Binder variants against a Methanomicrobiales protein adenylyltransferase

The starting design is a 67-residue minibinder that lays its first helix across a protein adenylyltransferase from Methanomicrobiales. Every structure and binding outcome here comes from computation, not measurement.

Target sequence, possibly one domain of the protein: MHAIIRKKIPEIARIAERRRVRRLGVFGSATSGRFDPVTSDIDFVVEFEPMAPAEHAEAYFGLAEDLARLFCREIDLVERSAIRNPFLRESMEETCKDVYVIA

Starting binder: RLLALVKFRNRLRIMLDVAEELAREGKGPVVIRVSVREYSFETATDNAEEAIAKLREAIAEAEKLEQ

Predicted complex (target, then binder):
Amino acid sequence: MHAIIRKKIPEIARIAERRRVRRLGVFGSATSGRFDPVTSDIDFVVEFEPMAPAEHAEAYFGLAEDLARLFCREIDLVERSAIRNPFLRESMEETCKDVYVIA
Amino acid sequence: RLLALVKFRNRLRIMLDVAEELAREGKGPVVIRVSVREYSFETATDNAEEAIAKLREAIAEAEKLEQ
Repeated sequence: MHAIIRKKIPEIARIAERRRVRRLGVFGSATSGRFDPVTSDIDFVVEFEPMAPAEHAEAYFGLAEDLARLFCREIDLVERSAIRNPFLRESMEETCKDVYVIA
Repeated sequence: RLLALVKFRNRLRIMLDVAEELAREGKGPVVIRVSVREYSFETATDNAEEAIAKLREAIAEAEKLEQ
């Protein structure tokens, strides 16, 4: 995992806790050792606590906004359950590293 | 790209669930805009059932493209 992301893990944890995240991972180029801190996007995969639809929407879009502000760039945020394609899921799992997990 | 399409569908599903909840509460109007890279969806209607129908259609299209 690139140092630019690792250095912000305490802030990621505060954001994730505030947004009721159960698990947040980083995958793709950010974990492959070829991450360009200027040009690379950051792919996040998330699992939330169970929530009502309005709370879920606020958590999802709020998390995406908070992470984009933290890293000063557009980020990709996807829920783990939305990744249905088995090849995409396998590819994501191969590179995924957790940055926040609740106990 | 497949990830962008999955992210787009993920956002559409989130908004569909919200629209369905609002419909059960008798609330409107519903203005929805979702955009991920080249994929976009927009509806501005005071009819929650119309918004739901359009969201379901967009989700079904996204699912076909993902296959």

At one end of the helix, binder L2, L3 and V6 meet target L88, F27 and I83, respectively. Binder K7 forms a salt bridge with target D76, and binder N10 hydrogen-bonds to target E79. Farther along, binder R11, I14 and M15 cover the target's aromatic pair, Y60 and F61, while binder D17, V18 and E21 gather around target P53. Outside this helix, binder R37 pairs with target D41, and binder E63 with target R84.

All replacements are in the binder. Each variant is built from and compared with the reference, the best design so far.

1. Would E63→T be a predicted gain or a loss for binding to the target? Result: Neither one. The glutamate in the binder's second helix forms a salt bridge with target R84, which the shorter, neutral threonine hardly reaches. That ion pair appears dispensable, and the starting design remains the reference.

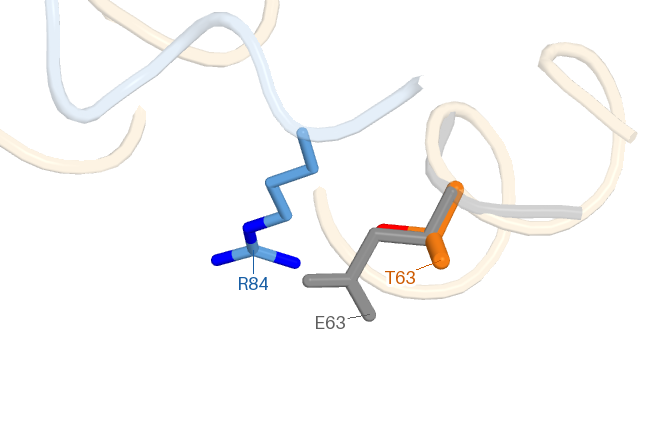
E63→T beside target R84, with the old side chain in gray, the new one in orange and target residues in blue. These views use one predicted model apiece and draw its polar contacts as dashes; a bond that most other predictions lack is treated as absent in the text.

2. For modelled binding, is the R1→S variant an upgrade or a downgrade? Result: An upgrade. Neither arginine nor serine keeps a steady hold on the target from this terminal position, so contacts do not explain the gain. Serine often caps the start of a helix and may do so here. R1→S is carried forward.

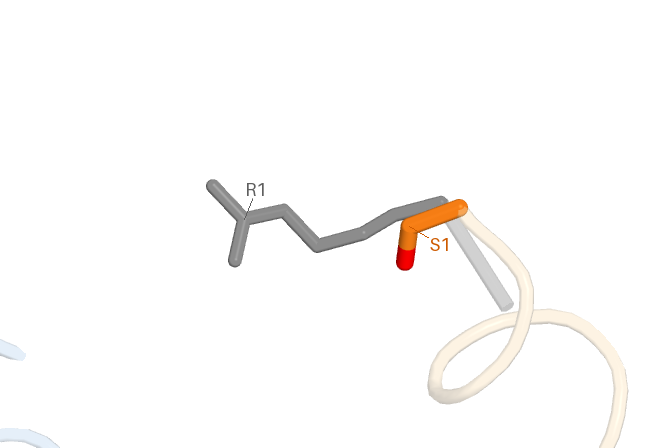
R1→S, with no target residue near enough to be drawn.

3. In which direction does D17→V push predicted binding? Result: Downward. Valine rests against target P53, as aspartate does. Nearby, binder V18 and E21 stop packing against that proline, and binder R11 trades target F61 for a salt bridge to target D76. One possible cause is that valine, branched close to the backbone, suits this part of the helix poorly. D17 stays.

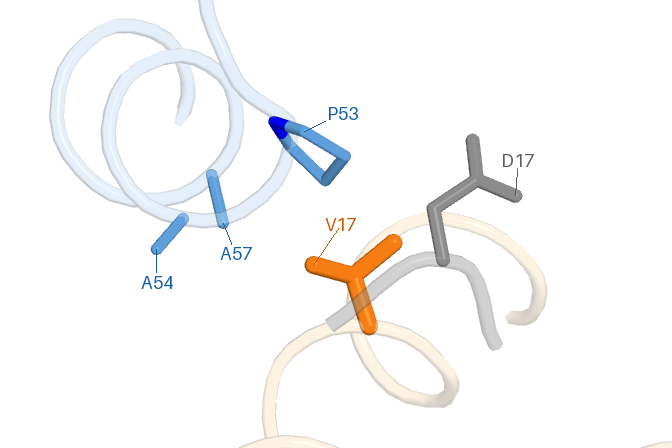
D17→V with target P53, A54 and A57.

4. Is the target expected to be bound less tightly after E25→Q? Result: No, about equally tightly. This position lies farther down the first helix, where neither side chain engages the target consistently. Its charge seems to matter little, and the reference is unchanged.

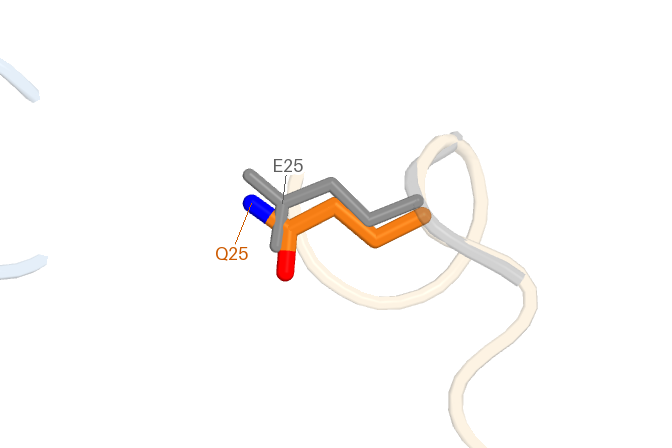
E25→Q, with no target residue within drawing range.

5. Is computed binding impaired by I14→L together with M15→S? Result: Yes, impaired. Leucine keeps isoleucine's contacts with target A57 and Y60 but exchanges target H56 for F61. Serine only grazes target F61, where methionine lies against the ring. Poorer nonpolar coverage of this target helix is a plausible cause, though the blame cannot be assigned to either replacement. Both are dropped.

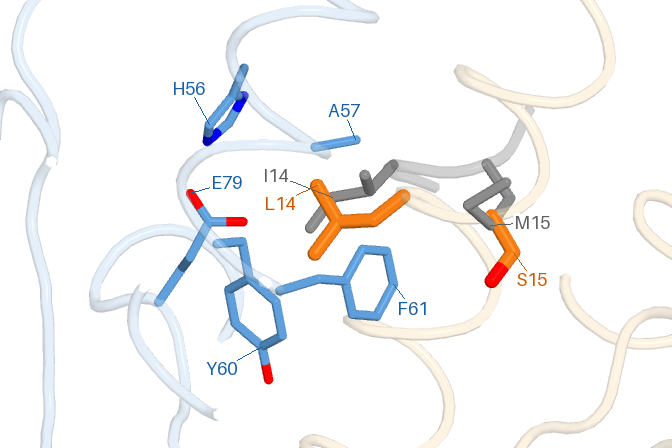
I14→L and M15→S with target H56, A57, Y60, F61 and E79.

6. Would D17→Y be a gain or a loss in predicted binding? Result: Neither one. Tyrosine keeps the contact with target P53 and extends to target H56, while binder I14 shifts from that histidine to target F61. Contacts gained and lost may roughly cancel. Position 17 evidently needs no negative charge and has room for a ring, but the reference keeps aspartate.

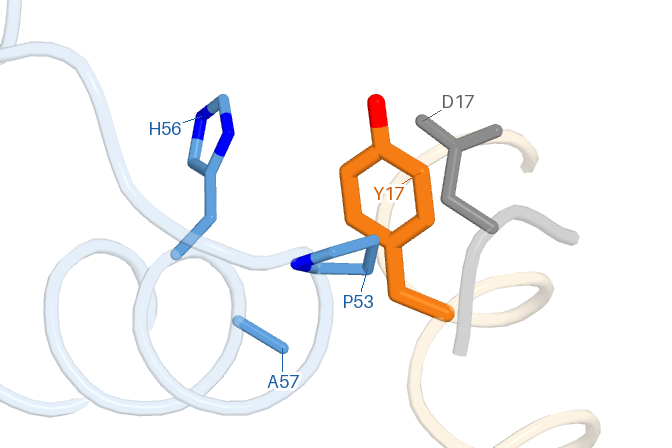
D17→Y with target P53, H56 and A57.

7. Is the R9→E variant a predicted upgrade or downgrade for binding? Result: Neither; a sideways move. Binder R9 hydrogen-bonds to the backbone of target A82 but sits near the like charge of target R84. Glutamate turns that encounter into a salt bridge. However, the backbone bond disappears and binder E63 loses its own bridge to the same arginine, which may offset any benefit. R9 stays.

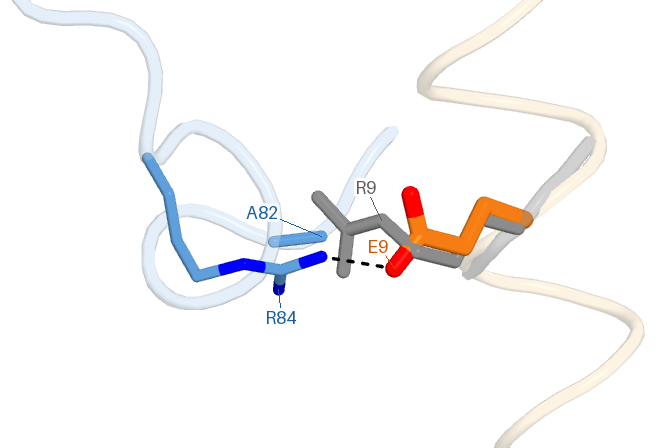
R9→E with target A82 and R84.

8. In which direction do N10→L and E63→Q push modelled binding? Result: Downward. Asparagine hydrogen-bonds to both the backbone and side chain of target E79. Leucine nestles among target Y60, V78, E79 and A82, but its side chain can form neither bond. Glutamine, meanwhile, gives up the bridge to target R84. Since E63→T loses that bridge harmlessly, suspicion falls on N10→L, although it is not tested alone. Neither is kept.

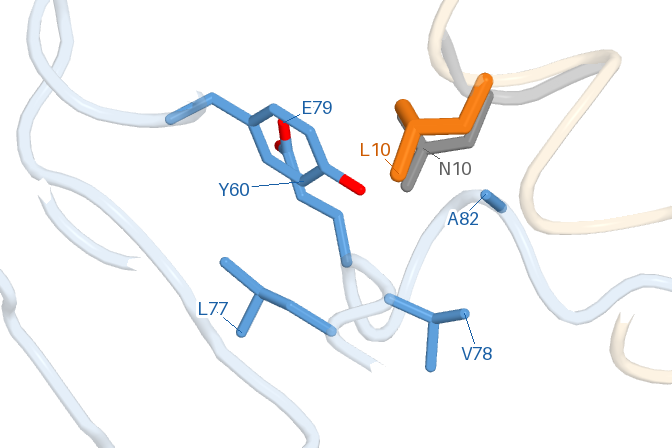
N10→L with target Y60, L77, V78, E79 and A82.

9. Is the target predicted to be bound less tightly after R11→K and D17→Y? Result: No, about as tightly. Arginine lies against target Y60 and F61 and hydrogen-bonds to the former, whereas lysine merely brushes Y60. The new tyrosine again reaches target H56. Binder V18 and E21 lose their packing against target P53 without evident cost, so that loss alone is unlikely to explain D17→V. The reference stands.

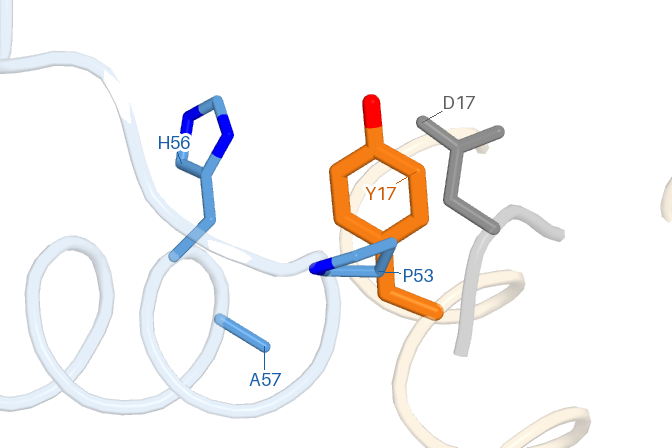
D17→Y in the paired variant, with target P53, H56 and A57.

10. Is predicted binding impaired by E21→R? Result: Yes, impaired. Both side chains touch target P53, but only glutamate hydrogen-bonds to the backbone of target A54. These residues begin a target helix, where exposed backbone NH groups generally welcome a negative charge. Arginine probably offers the opposite of what this spot prefers, and E21 is retained.

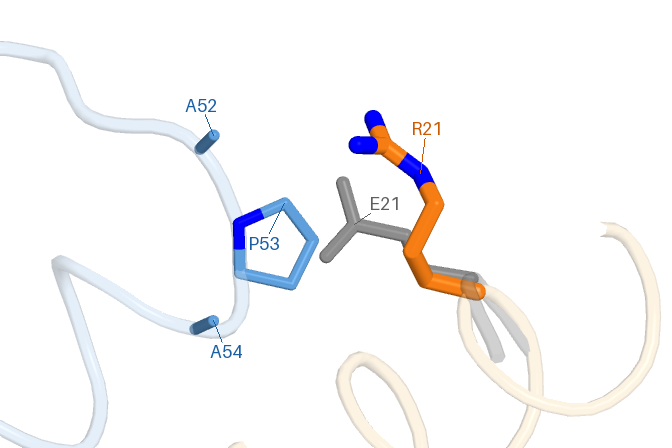
E21→R with target A52, P53 and A54.

11. Would V18→T be a computed gain or a loss for binding? Result: Neither one. Threonine resembles valine in shape, with a hydroxyl in place of a methyl group. Nonpolar contact with target P53 gives way to a hydrogen bond to its backbone, and binder R11 slips off target F61. The exchange looks roughly even, so V18 stays.

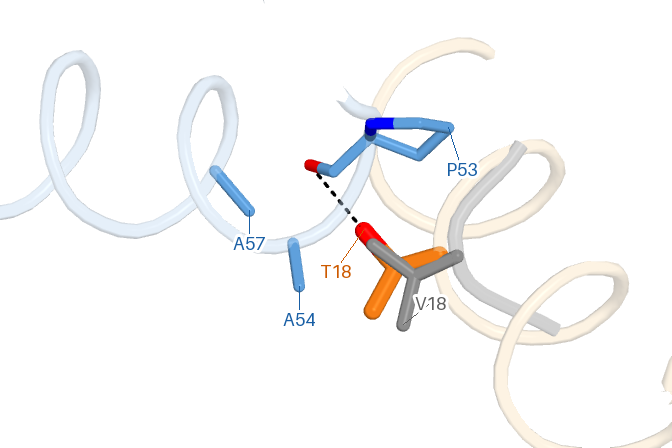
V18→T with target P53, A54 and A57.

12. For predicted binding, is R11→K alone an upgrade or a downgrade? Result: Neither; a sideways move. This time lysine lies along target Y60 and F61, though without arginine's hydrogen bond to the tyrosine. That bond seems to contribute little, and the reference is unchanged.

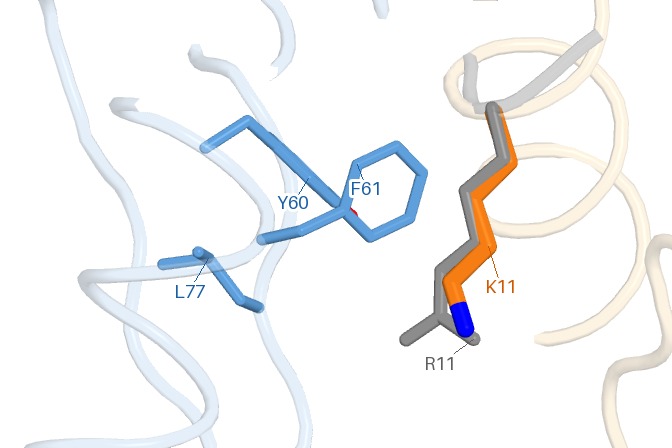
R11→K with target Y60, F61 and L77.

13. In which direction do I32→V and N47→T push computed binding? Result: Upward. Position 32 is in the binder's first strand and position 47 in a loop, and neither has a lasting target contact before or after. The interface therefore offers no explanation. An effect on the binder's own fold is possible, from either replacement or both. The pair joins S1 in the reference.

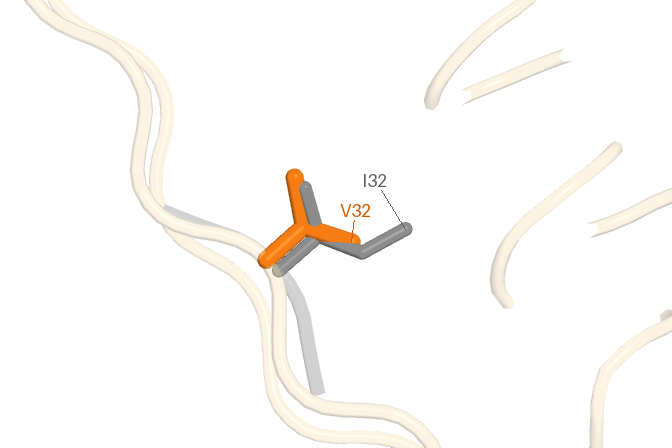
I32→V, with no target residue close enough to appear.

14. Is the target expected to be bound less tightly after V6→M and E21→W? Result: Yes, far less tightly. Methionine keeps valine's contacts with target A82 and I83 and adds target L88. Tryptophan leans on target P53 and A54 but lacks glutamate's backbone hydrogen bond, echoing E21→R. Binder R11 and V18 also lose their packing against target F61 and P53, respectively. Extra bulk at both ends may unseat the helix, but the two effects cannot be separated. Both replacements are dropped.

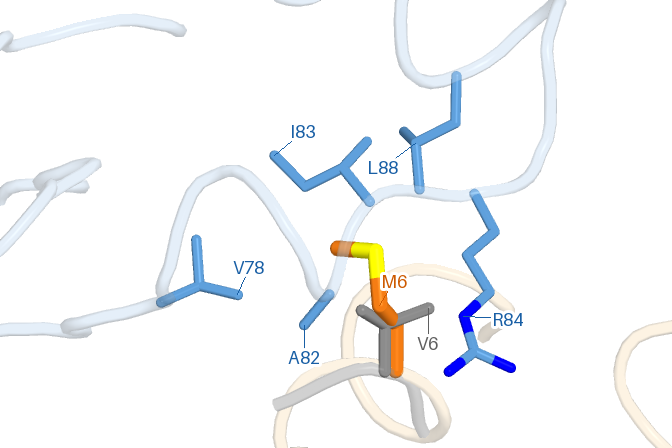
V6→M with target V78, A82, I83, R84 and L88.

15. Is modelled binding impaired by K7→Q? Result: Not at all; it's enhanced. In the reference, lysine forms salt bridges with target D43 and D76. Glutamine instead hydrogen-bonds to target D76 and to the backbone of target L77, in a strand. Binder L3 also settles against target D43 and D76, and binder V6 against target L88. An amide can both donate and accept hydrogen bonds, which may suit this strand and seat the helix more snugly. K7→Q is carried forward.

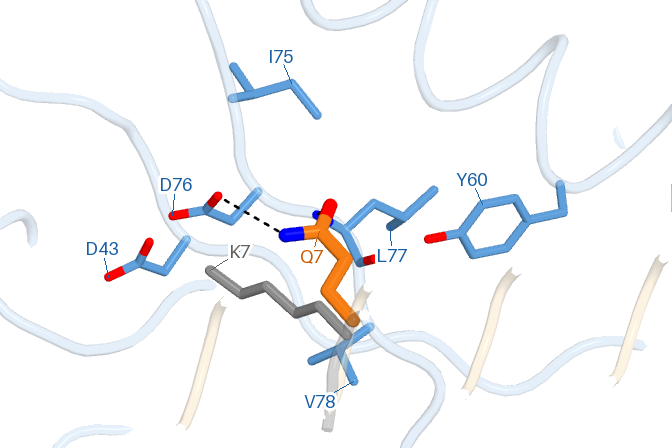
K7→Q with target D43, Y60, I75, D76, L77 and V78.

16. Would L2→Q with R11→I be a predicted gain or a loss for binding? Result: Neither one. Glutamine gives up leucine's contacts with target N85 and L88, while isoleucine takes arginine's place against target Y60 and F61. Binder Q7 also loses its hydrogen bonds to the target, so they may not be the whole reason for its advantage. The contacts do not show why these losses are tolerated. Neither replacement is adopted.

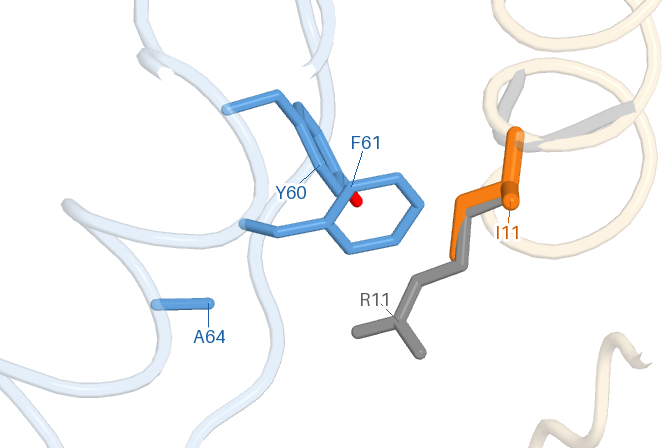
R11→I with target Y60, F61 and A64.

17. For computed binding, is the R11→T variant an upgrade or a downgrade? Result: Neither; a sideways move. Even the short threonine preserves arginine's contacts with target Y60 and F61, and binder R37 picks up a salt bridge to target E74. Position 11 appears to require neither length nor charge. The reference keeps R11.

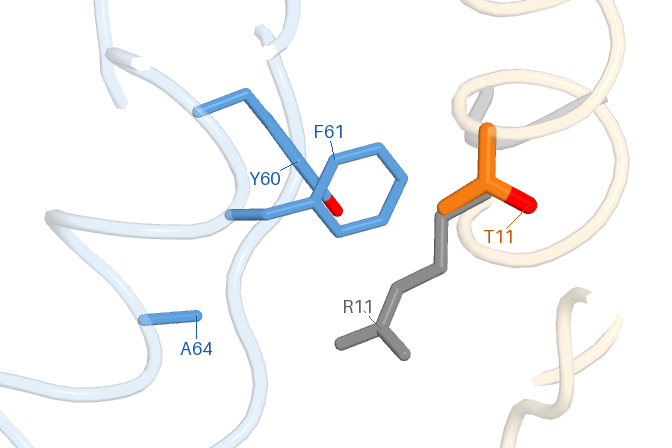
R11→T with target Y60, F61 and A64.

The best design overall is variant 15, carrying R1→S, K7→Q, I32→V and N47→T. It is predicted to bind far better than the start, and its interface is modelled with confidence.

Final binder: SLLALVQFRNRLRIMLDVAEELAREGKGPVVVRVSVREYSFETATDTAEEAIAKLREAIAEAEKLEQ

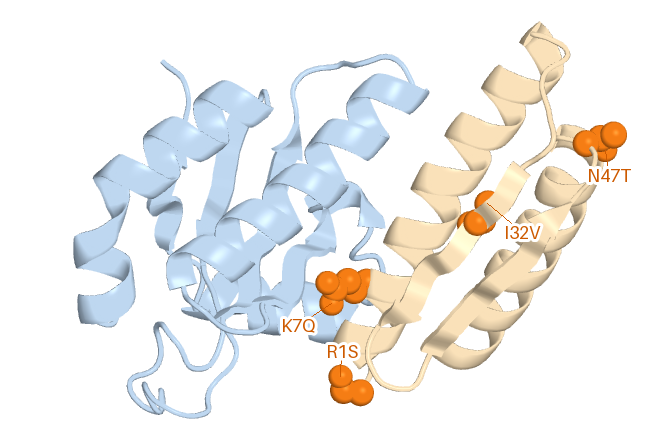
The whole final complex, with the target in pale blue, the binder in pale orange and side chains that differ from the start as orange spheres.

What does this target want from a binder? The predictions favor a helix that combines hydrogen-bonding amides with well-fitted nonpolar side chains. Binder Q7 serves target D76 and L77, and binder N10 serves target E79. Binder L3 and V6 cover target F27 and I83, while binder I14 and M15 cover target Y60 and F61. Glutamate is favored at binder position 21, beside the start of the target helix, although its bond to target A54 is not seen in the final model. Support for binder positions 6, 10, 14 and 15 comes from paired replacements, and for position 3 from contacts alone.

Binder positions 9, 11, 18, 25 and 63 tolerate the single replacements tried. Away from the interface, the predictions favor binder S1 and the combination of V32 and T47. They argue against valine at 17, arginine at 21, and the pairs I14→L with M15→S, N10→L with E63→Q and, most strongly, V6→M with E21→W.